# Paired mutations in a nanobody against a Roseobacteraceae response regulator

A loop arginine stands out on this face of the target, a response regulator from Roseobacteraceae. Around it lie loop methionines and a helix bearing aromatic side chains. Response regulators are the signalling proteins that sensor histidine kinases switch on by phosphorylation. The binder is a nanobody. The structures are computational models, and the outcomes of the mutations are likewise computed, from scores of the modelled interface, not measured by experiment.

Target sequence: MTFRILHVDDDVLFCEFVQAIFTEEEGYEVVSRQSADDALASVEDLQPDVIIVDIMMPTTGGLVLVQELRQIPATAQTPVILLSARSGHLEQYDSFREIASVRLTKPIQPDVLRSEVKAIRAKGGTGDRQGP

Starting nanobody, the first reference: QVQLVESGGGLVQAGASLRLSCAASGSSVDSDYGLMGWYRQAPGKQRELVAAIMNIDGFTNYADSVKGRFTISRDRAKNMVYLQMNSLKPEDTAVYYCNFDDISDEDGPLSWGQGTQVTVSS

The predicted pose of the binder on its target:
């Protein structure tokens, strides 16, 4: 059984970094998309178990993307990890807690991201790629 | 530096409407990832988010207690942010603060206004 990670980030090098974090992890798969539109077009087919979203992307940012994912039954309940360059003013992100389960600050420590994804999988309890 | 000045507060009866305004000025205020917000603080309580709006894509979010009653909006040309408050309740009584955060600026300070009082009587 494979735990599928959708990572949305316009930074191709960072997408490669996140894929490398999980390359040696048994039972994980990372799928990368570089825009909100590409992610939205993909999610019903992908059925991701967790979504990692960079807030700062061109045209449509990660916060709007998460709001739109909540409108889609396939991803309405899917846990979200938000990535931000900025830790010092996270209280605004805390007020958006229903939008995302976890917020992490770049630069991302591989062990921290790995641990958060594993914690989300463990909380899911009964199966991967669950719907609402 | 971003400077924020709130206005539009006052004393009103429950069920009334008020519109708060926040005039913003400064070099980074129109950044694409400028996040403008309204917070409020009632006596003896912690400051809480009321509403926020992002410059680039119009992202908005609201506290559950104000959804459907309050609307945040922004006029980028005038560097203004508004909070339309309808169906006011005594529980909305607080000092309302405007806030700015350019989330693309890793080290930038969070900017706050001085606040405007809203009092809702029963």
């Amino acid at each position: 059984m494979t735990f599928r990670i959708l990572h949305v980030d316009d930074d191709v090098l960072f997408c490669e970094f996140v894929q490398a974090i999980f390359t040696e992890e048994e039972g994980y798969e990372v799928v990368s998309r570089q825009s909100a539109d590409d992610a939205l077009a993909s999610v019903e087919d992908l059925q991701p178990d967790v979504i990692i979203v960079d807030i700062m992307m061109p045209t449509t940012g990660g916060l709007v993307l998460v709001q739109e994912l909540r409108q889609i039954p396939a991803t309405a309940q899917t846990p979200v990890i938000l990535l931000s360059a900025r830790s010092g003013h996270l209280e605004q992100y805390d007020s958006f807690r229903e939008i995302a389960s976890v917020r992490l600050t770049k630069p991302i420590q591989p062990d921290v991201l790995r641990s958060e994804v594993k914690a989300i999988r463990a909380k899911g309890g009964t199966g991967d790629r669950q719907g609402p | 530096q971003v400077q924020l000045v709130e206005s539009g507060g006052g004393l009103v009866q429950a069920g009334a409407s008020l519109r708060l305004s926040c005039a913003a000025s400064g070099s980074s205020v129109d950044s694409d990832y400028g996040l403008m917000g309204w917070y409020r603080q009632a006596p003896g309580k912690q400051r809480e988010l009321v509403a926020a709006i992002m410059n680039i894509d119009g992202f908005t979010n609201y506290a559950d207690s104000v959804k459907g009653r309050f609307t945040i909006s922004r006029d980028r040309a005038k560097n203004m942010v508004y909070l339309q408050m309808n169906s006011l309740k005594p529980e909305d009584t607080a000092v309302y603060y405007c806030n700015f955060d350019d989330i693309s600026d890793e080290d930038g300070p969070l900017s706050w206004g001085q606040g405007t009082q809203v009092t809702v009587s029963s």

Numbering is sequential along each chain. The arginine is the target's Arg86. In the starting model, the binder's CDR3 surrounds it: Asp101 forms a salt bridge with it, and Asp102, Asp105, Glu106 and Gly108 reach it through backbone hydrogen bonds. CDR1 and CDR2 cover the target's Met56, Met57, Gly61 and Val64, while Phe59 of the binder lies against Leu63, Val64, Gln67, Phe96 and Ile99.

## p.Ile103Asn and p.Leu110Phe

This variant is strongly disfavored by the calculation, and the reference stays. Ile103, in CDR3, sits loosely near the target's Ile55, Met56, Arg86 and Tyr93; Leu110 packs against His89. The model does not place either new side chain reliably. Asparagine's polarity probably suits the largely nonpolar surroundings of position 103 poorly.

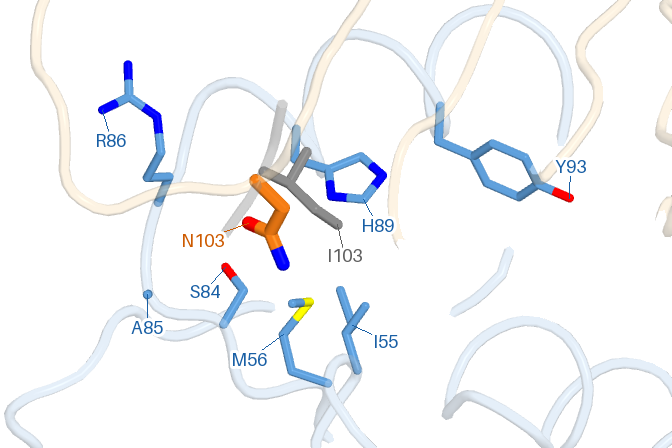
Close-up of p.Ile103Asn, with the old side chain in gray, the new one in orange and the target's Ile55, Met56, Ser84, Ala85, Arg86, His89 and Tyr93 in blue. Throughout, dashed lines are the polar contacts of just the one model drawn; some don't hold up in repeat predictions, and the text doesn't count them.

## p.Tyr33Phe and p.Leu110Glu

The pair is computed to be unfavorable, so the reference is kept. Tyr33, in CDR1, packs on the target's Met56 and hydrogen-bonds to the backbone of Met57. Phenylalanine keeps the ring but has no hydroxyl, so loss of that bond is a likely cost. Leu110 again gives up its place on His89, here to a charged residue, and neither replacement is confidently positioned.

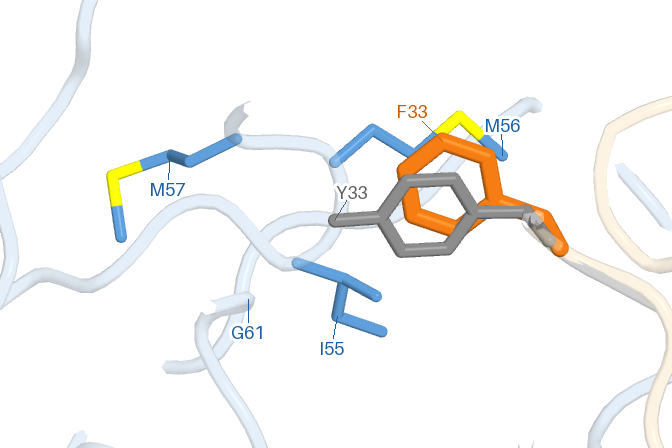
Close-up of p.Tyr33Phe beside the target's Ile55, Met56, Met57 and Gly61.

## p.Tyr33Phe and p.Asp105Ser

With this pair the modelled interface deteriorates greatly, and the reference is unchanged. The hydroxyl at position 33 is lost once more. Asp105 meets Arg86 through its backbone, a bond serine could in principle also make. What serine cannot supply is negative charge near the arginine, which may matter here. The variant's own pose is uncertain.

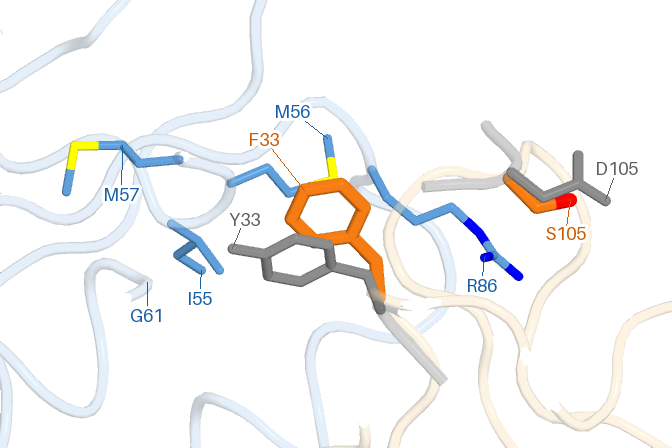
Close-up of p.Tyr33Phe and p.Asp105Ser, laid onto the reference pose, with the target's Ile55, Met56, Met57, Gly61 and Arg86.

## p.Ile103Val and p.Gly108Glu

This variant scores below the reference, which is retained. Valine is a conservative, slightly shorter replacement at a position with only loose contacts. Gly108 forms a backbone hydrogen bond to Arg86; glutamate adds a large side chain where there was none, and crowding is a plausible cause. No dependable new contacts are available to test that idea.

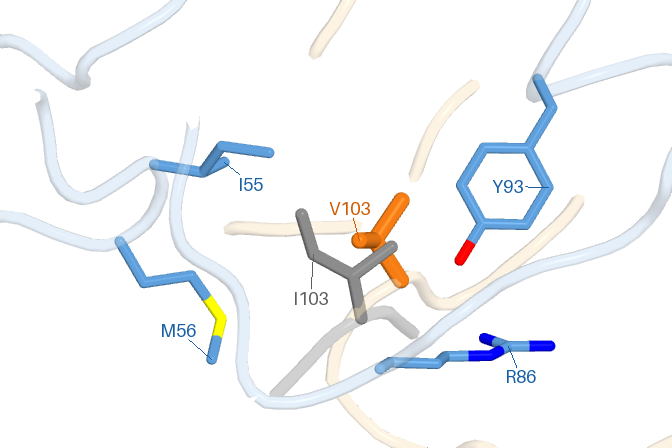
Close-up of p.Ile103Val near the target's Ile55, Met56, Arg86 and Tyr93.

## p.Asp57Gly and p.Glu106Gln

The pair makes a much poorer predicted binder, and the reference holds. The side chain of Asp57, in CDR2, hydrogen-bonds to the backbone of the target's Gly61 and packs on Val64. Glycine has no side chain to do either, which probably contributes. Glu106 contacts Arg86 through its backbone, so the effect of glutamine there is harder to read.

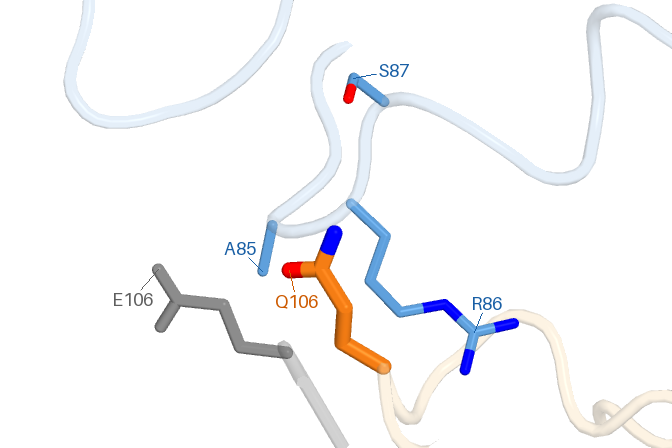
Close-up of p.Glu106Gln with the target's Ala85, Arg86 and Ser87.

## p.Leu35Phe and p.Ile56Phe

These mutations are disfavored by the calculation; the reference remains. Leu35, in CDR1, packs on the target's Gln92, and Ile56, in CDR2, makes only slight contact with Met57 and Thr59. Both become larger and aromatic, but neither phenylalanine settles into a reliable position. The contacts do not explain the result.

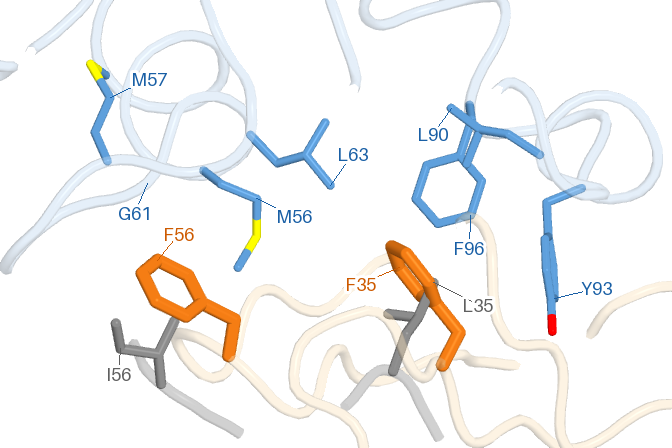
Close-up of p.Leu35Phe and p.Ile56Phe with the target's Met56, Met57, Gly61, Leu63, Leu90, Tyr93 and Phe96.

## p.Asp57Tyr and p.Leu110Phe

The combination scores far below the reference, which carries forward. Position 57 again loses the aspartate that bonds to the backbone of Gly61, this time to a bulky aromatic residue. Tyrosine lacks the compact carboxylate, a likely handicap in this spot. Leu110, on His89, is enlarged as well, so the blame cannot be divided.

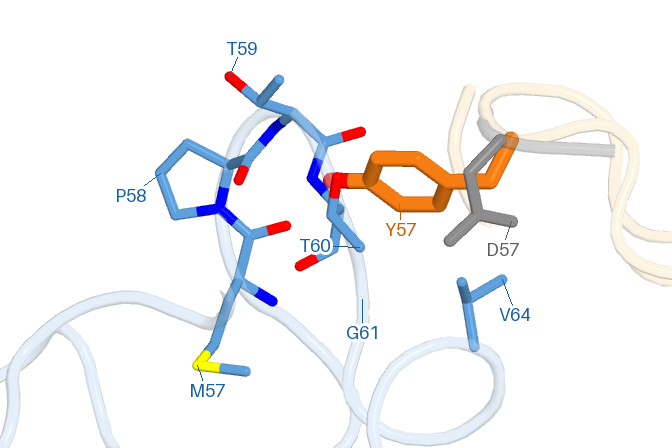
Close-up of p.Asp57Tyr, laid onto the reference pose, with the target's Met57, Pro58, Thr59, Thr60, Gly61 and Val64.

## p.Ile103Phe and p.Gly108Pro

The calculation finds this variant unfavorable, leaving the reference in place. Phenylalanine keeps position 103 nonpolar but makes it bulkier and stiffer. Proline replaces the flexible Gly108 with a rigid ring, which may disturb the loop that meets Arg86. The model gives no trustworthy new contacts for either.

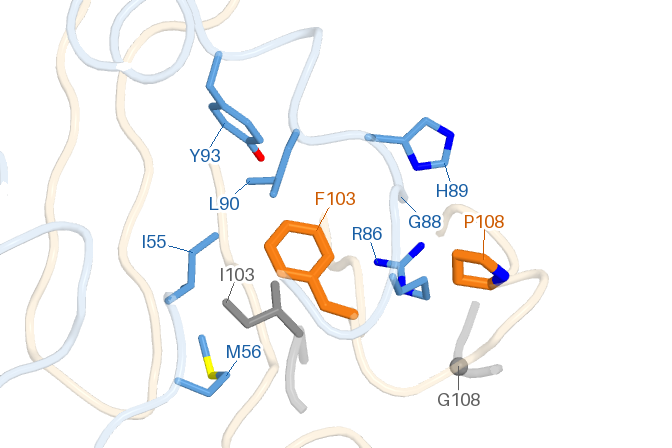
Close-up of p.Ile103Phe and p.Gly108Pro with the target's Ile55, Met56, Arg86, Gly88, His89, Leu90 and Tyr93.

## p.Asn61Asp and p.Glu106Lys

This variant is a better predicted binder and becomes the new reference. Asn61, in CDR2, packed on the target's Phe96; Asp61 instead hydrogen-bonds to Ser95, a polar match that may help. Lys106 only grazes Ala85 and Arg86, and the backbone bonds from positions 102 and 106 to Arg86 are lost. The contacts therefore explain the gain only in part.

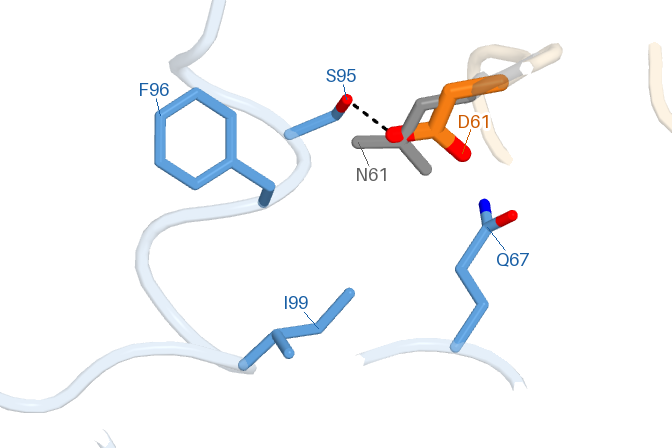
Close-up of p.Asn61Asp with the target's Gln67, Ser95, Phe96 and Ile99.

## p.Tyr33Ser and p.Asp102Glu

Against the updated reference, the modelled interface deteriorates markedly, and the mutations are dropped. Serine is too small to replace the ring of Tyr33 on the target's Met56, a likely source of harm. Asp102 makes only light contact with Arg86, and glutamate preserves its charge. Neither new residue is placed with confidence.

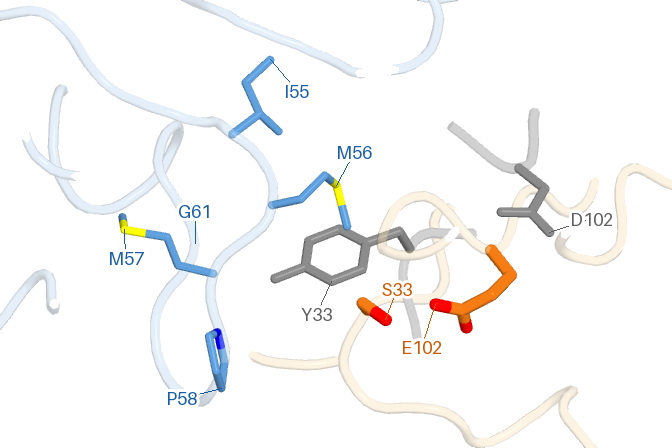
Close-up of p.Tyr33Ser and p.Asp102Glu with the target's Ile55, Met56, Met57, Pro58 and Gly61.

## p.Asn99Leu and p.Gly108Lys

The calculation strongly disfavors this pair, so the reference does not change. Asn99, in CDR3, has no steady target contact to lose. Gly108 does: its backbone bonds to Arg86. Lysine, like the glutamate and proline tried earlier, puts bulk where glycine had none, a plausible common difficulty.

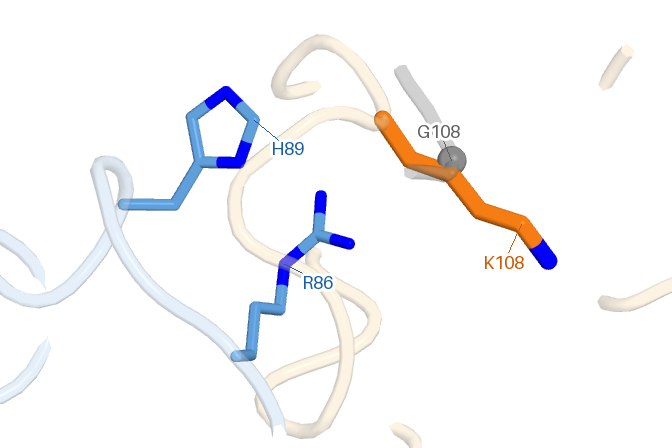
Close-up of p.Gly108Lys, laid onto the reference pose, with the target's Arg86 and His89.

## p.Tyr33Arg and p.Ile56Tyr

Together these mutations are computed to be favorable, and they enter the reference. Tyr56 takes over both roles of the old Tyr33, packing on the target's Met56 and hydrogen-bonding to the backbone of Met57, while Arg33 still packs on Met56. Supplying the aromatic ring and hydroxyl from CDR2 may be what helps. The pose shifts: Leu35 gains Leu90, and Tyr39 and Arg47 gain Phe96, while Asp57 leaves Val64, Leu110 leaves His89 and Gly108 loses its bond to Arg86.

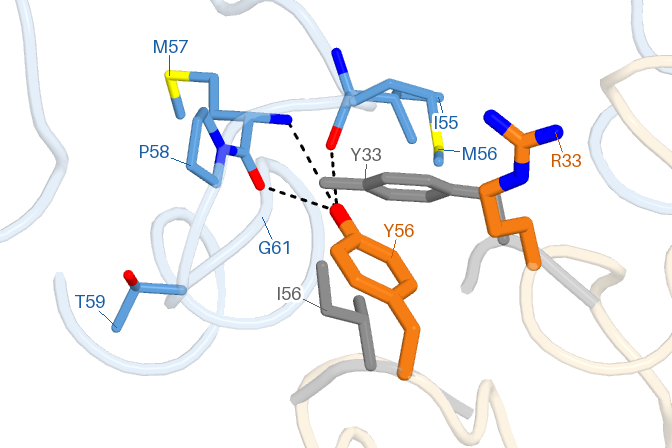
Close-up of p.Tyr33Arg and p.Ile56Tyr with the target's Ile55, Met56, Met57, Pro58, Thr59 and Gly61.

## p.Asp105Asn and p.Asp107Leu

This variant scores far below the reference, which is kept. Asp105 lies lightly against Arg86, and Asp107 has no steady contact. Two negative charges disappear from the CDR3 stretch near the arginine, and weaker electrostatic attraction is a reasonable inference. The variant's pose is not dependable enough to show more.

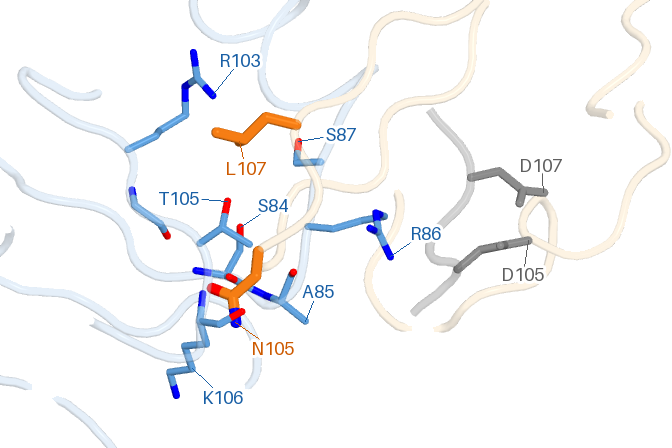
Close-up of p.Asp105Asn and p.Asp107Leu, laid onto the reference pose, with the target's Ser84, Ala85, Arg86, Ser87, Arg103, Leu104, Thr105 and Lys106.

## p.Thr60Met and p.Asp101Gly

A much poorer predicted binder results, and the reference stands. In the reference, Asp101 packs on the target's His89, and its side chain hydrogen-bonds to the backbone of Leu90. Glycine can do neither, a probable cost. Thr60 bonds to Gln67 through its backbone, so the contacts say little about methionine there.

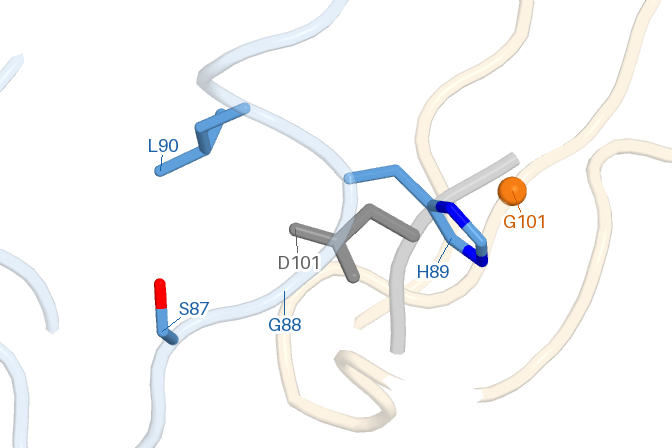
Close-up of p.Asp101Gly with the target's Ser87, Gly88, His89 and Leu90.

## p.Asn99His and p.Ile103Met

The modelled interface improves, and both mutations join the reference. His99 now packs on the target's Gln92, which asparagine barely met. Met103 packs on Ile55, Met56, His89 and Leu90; its long, flexible, nonpolar side chain probably suits this surface. Elsewhere, Tyr39 gains Gln92, Asp57 regains Val64 and the backbone of Asp102 bonds to His89, while Leu35 loses Leu90.

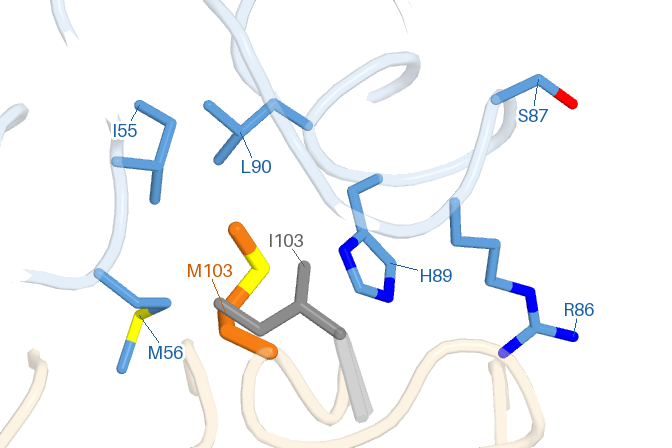
Close-up of p.Ile103Met with the target's Ile55, Met56, Arg86, Ser87, His89 and Leu90.

## p.Arg33Glu and p.Asp102Gln

The pair is computed to be highly unfavorable and is not carried forward. Glu33 still packs on the target's Met56, as Arg33 did, and the backbone bond from position 102 moves from His89 to Arg86. These local contacts do not explain so large a drop. The pose also shifts: Leu35 leaves Leu63, Leu49 leaves Phe96 and Ala52 leaves Tyr93, and this lost nonpolar packing may contribute despite new contacts from Tyr39, Phe59 and Asp61.

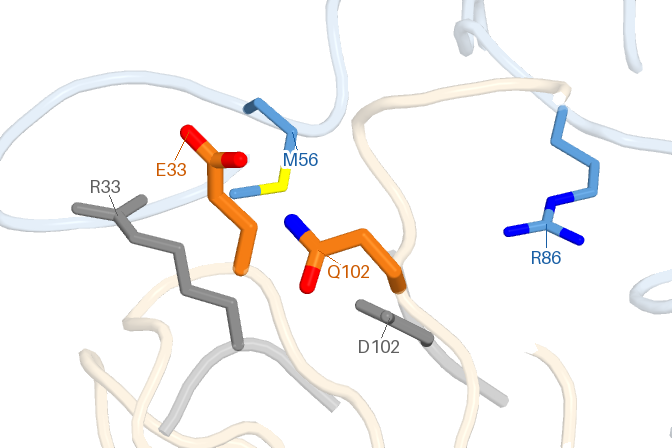
Close-up of p.Arg33Glu and p.Asp102Gln with the target's Met56 and Arg86.

## p.Tyr56Gln and p.Leu110Glu

This variant is heavily disfavored by the calculation, and the reference is retained. Gln56 keeps the hydrogen bond to the backbone of the target's Met57 but packs on Pro58 and Thr59 instead of Met56; the missing aromatic ring is a likely loss. Glu110 bonds to His89, whereas Leu110 packed on Arg86 and Gly88. In the shifted pose, Leu35, Tyr39 and Leu49 also lose contacts.

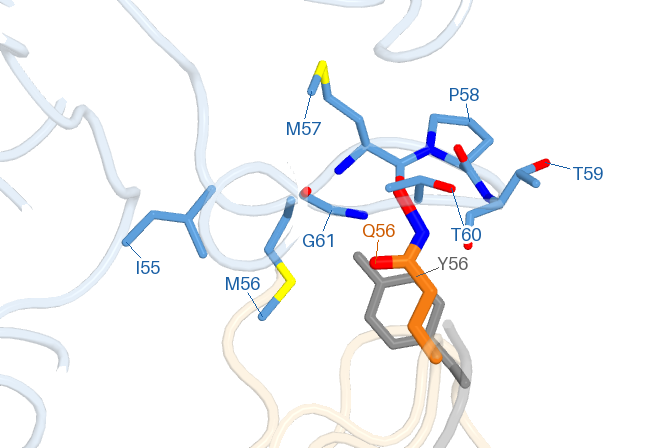
Close-up of p.Tyr56Gln with the target's Ile55, Met56, Met57, Pro58, Thr59, Thr60 and Gly61.

## The best design

The overall best is the reference carrying p.Tyr33Arg, p.Ile56Tyr, p.Asn61Asp, p.Asn99His, p.Ile103Met and p.Glu106Lys. It is predicted to be far better than the starting nanobody.

Best design: QVQLVESGGGLVQAGASLRLSCAASGSSVDSDRGLMGWYRQAPGKQRELVAAIMNYDGFTDYADSVKGRFTISRDRAKNMVYLQMNSLKPEDTAVYYCHFDDMSDKDGPLSWGQGTQVTVSS

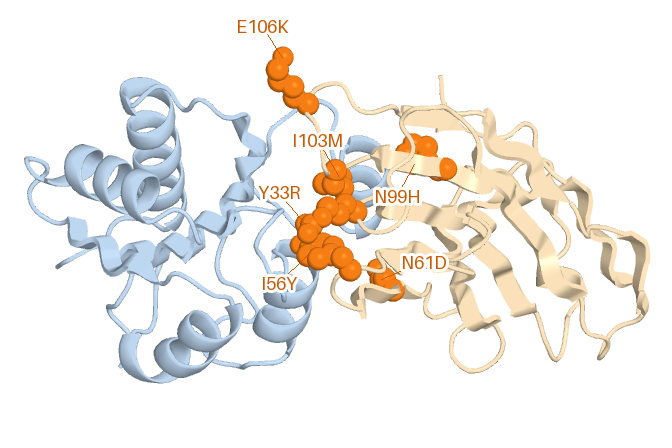
The whole complex, with the target in pale blue, the binder in pale orange and the side chains that differ from the start as orange spheres.

## What this target wants from a binder

The predictions favor an aromatic residue with a hydroxyl over the target's Met56 and Met57, a role filled by binder Tyr56 beside Arg33. These two arrived together, so their separate worth is unknown. Asp57 is best kept for the backbone of Gly61, since glycine and tyrosine both accompany large losses. Asp61 suits the helix: in the best model it contacts Tyr93 and forms a salt bridge with Arg97. Nonpolar Leu35, Leu49 and Phe59 cover the neighboring surface.

In CDR3, position 103 favors a long, flexible, nonpolar side chain; asparagine, valine and phenylalanine all appear in poorer variants. Acidic residues at 101 and 105 look worth keeping near Arg86 and His89, although Lys106 is tolerated in a better variant. Gly108 should stay glycine and Leu110 leucine, as every replacement tried there falls in a disfavored pair. Because mutations were made in pairs, these remain predicted preferences, not proven single effects.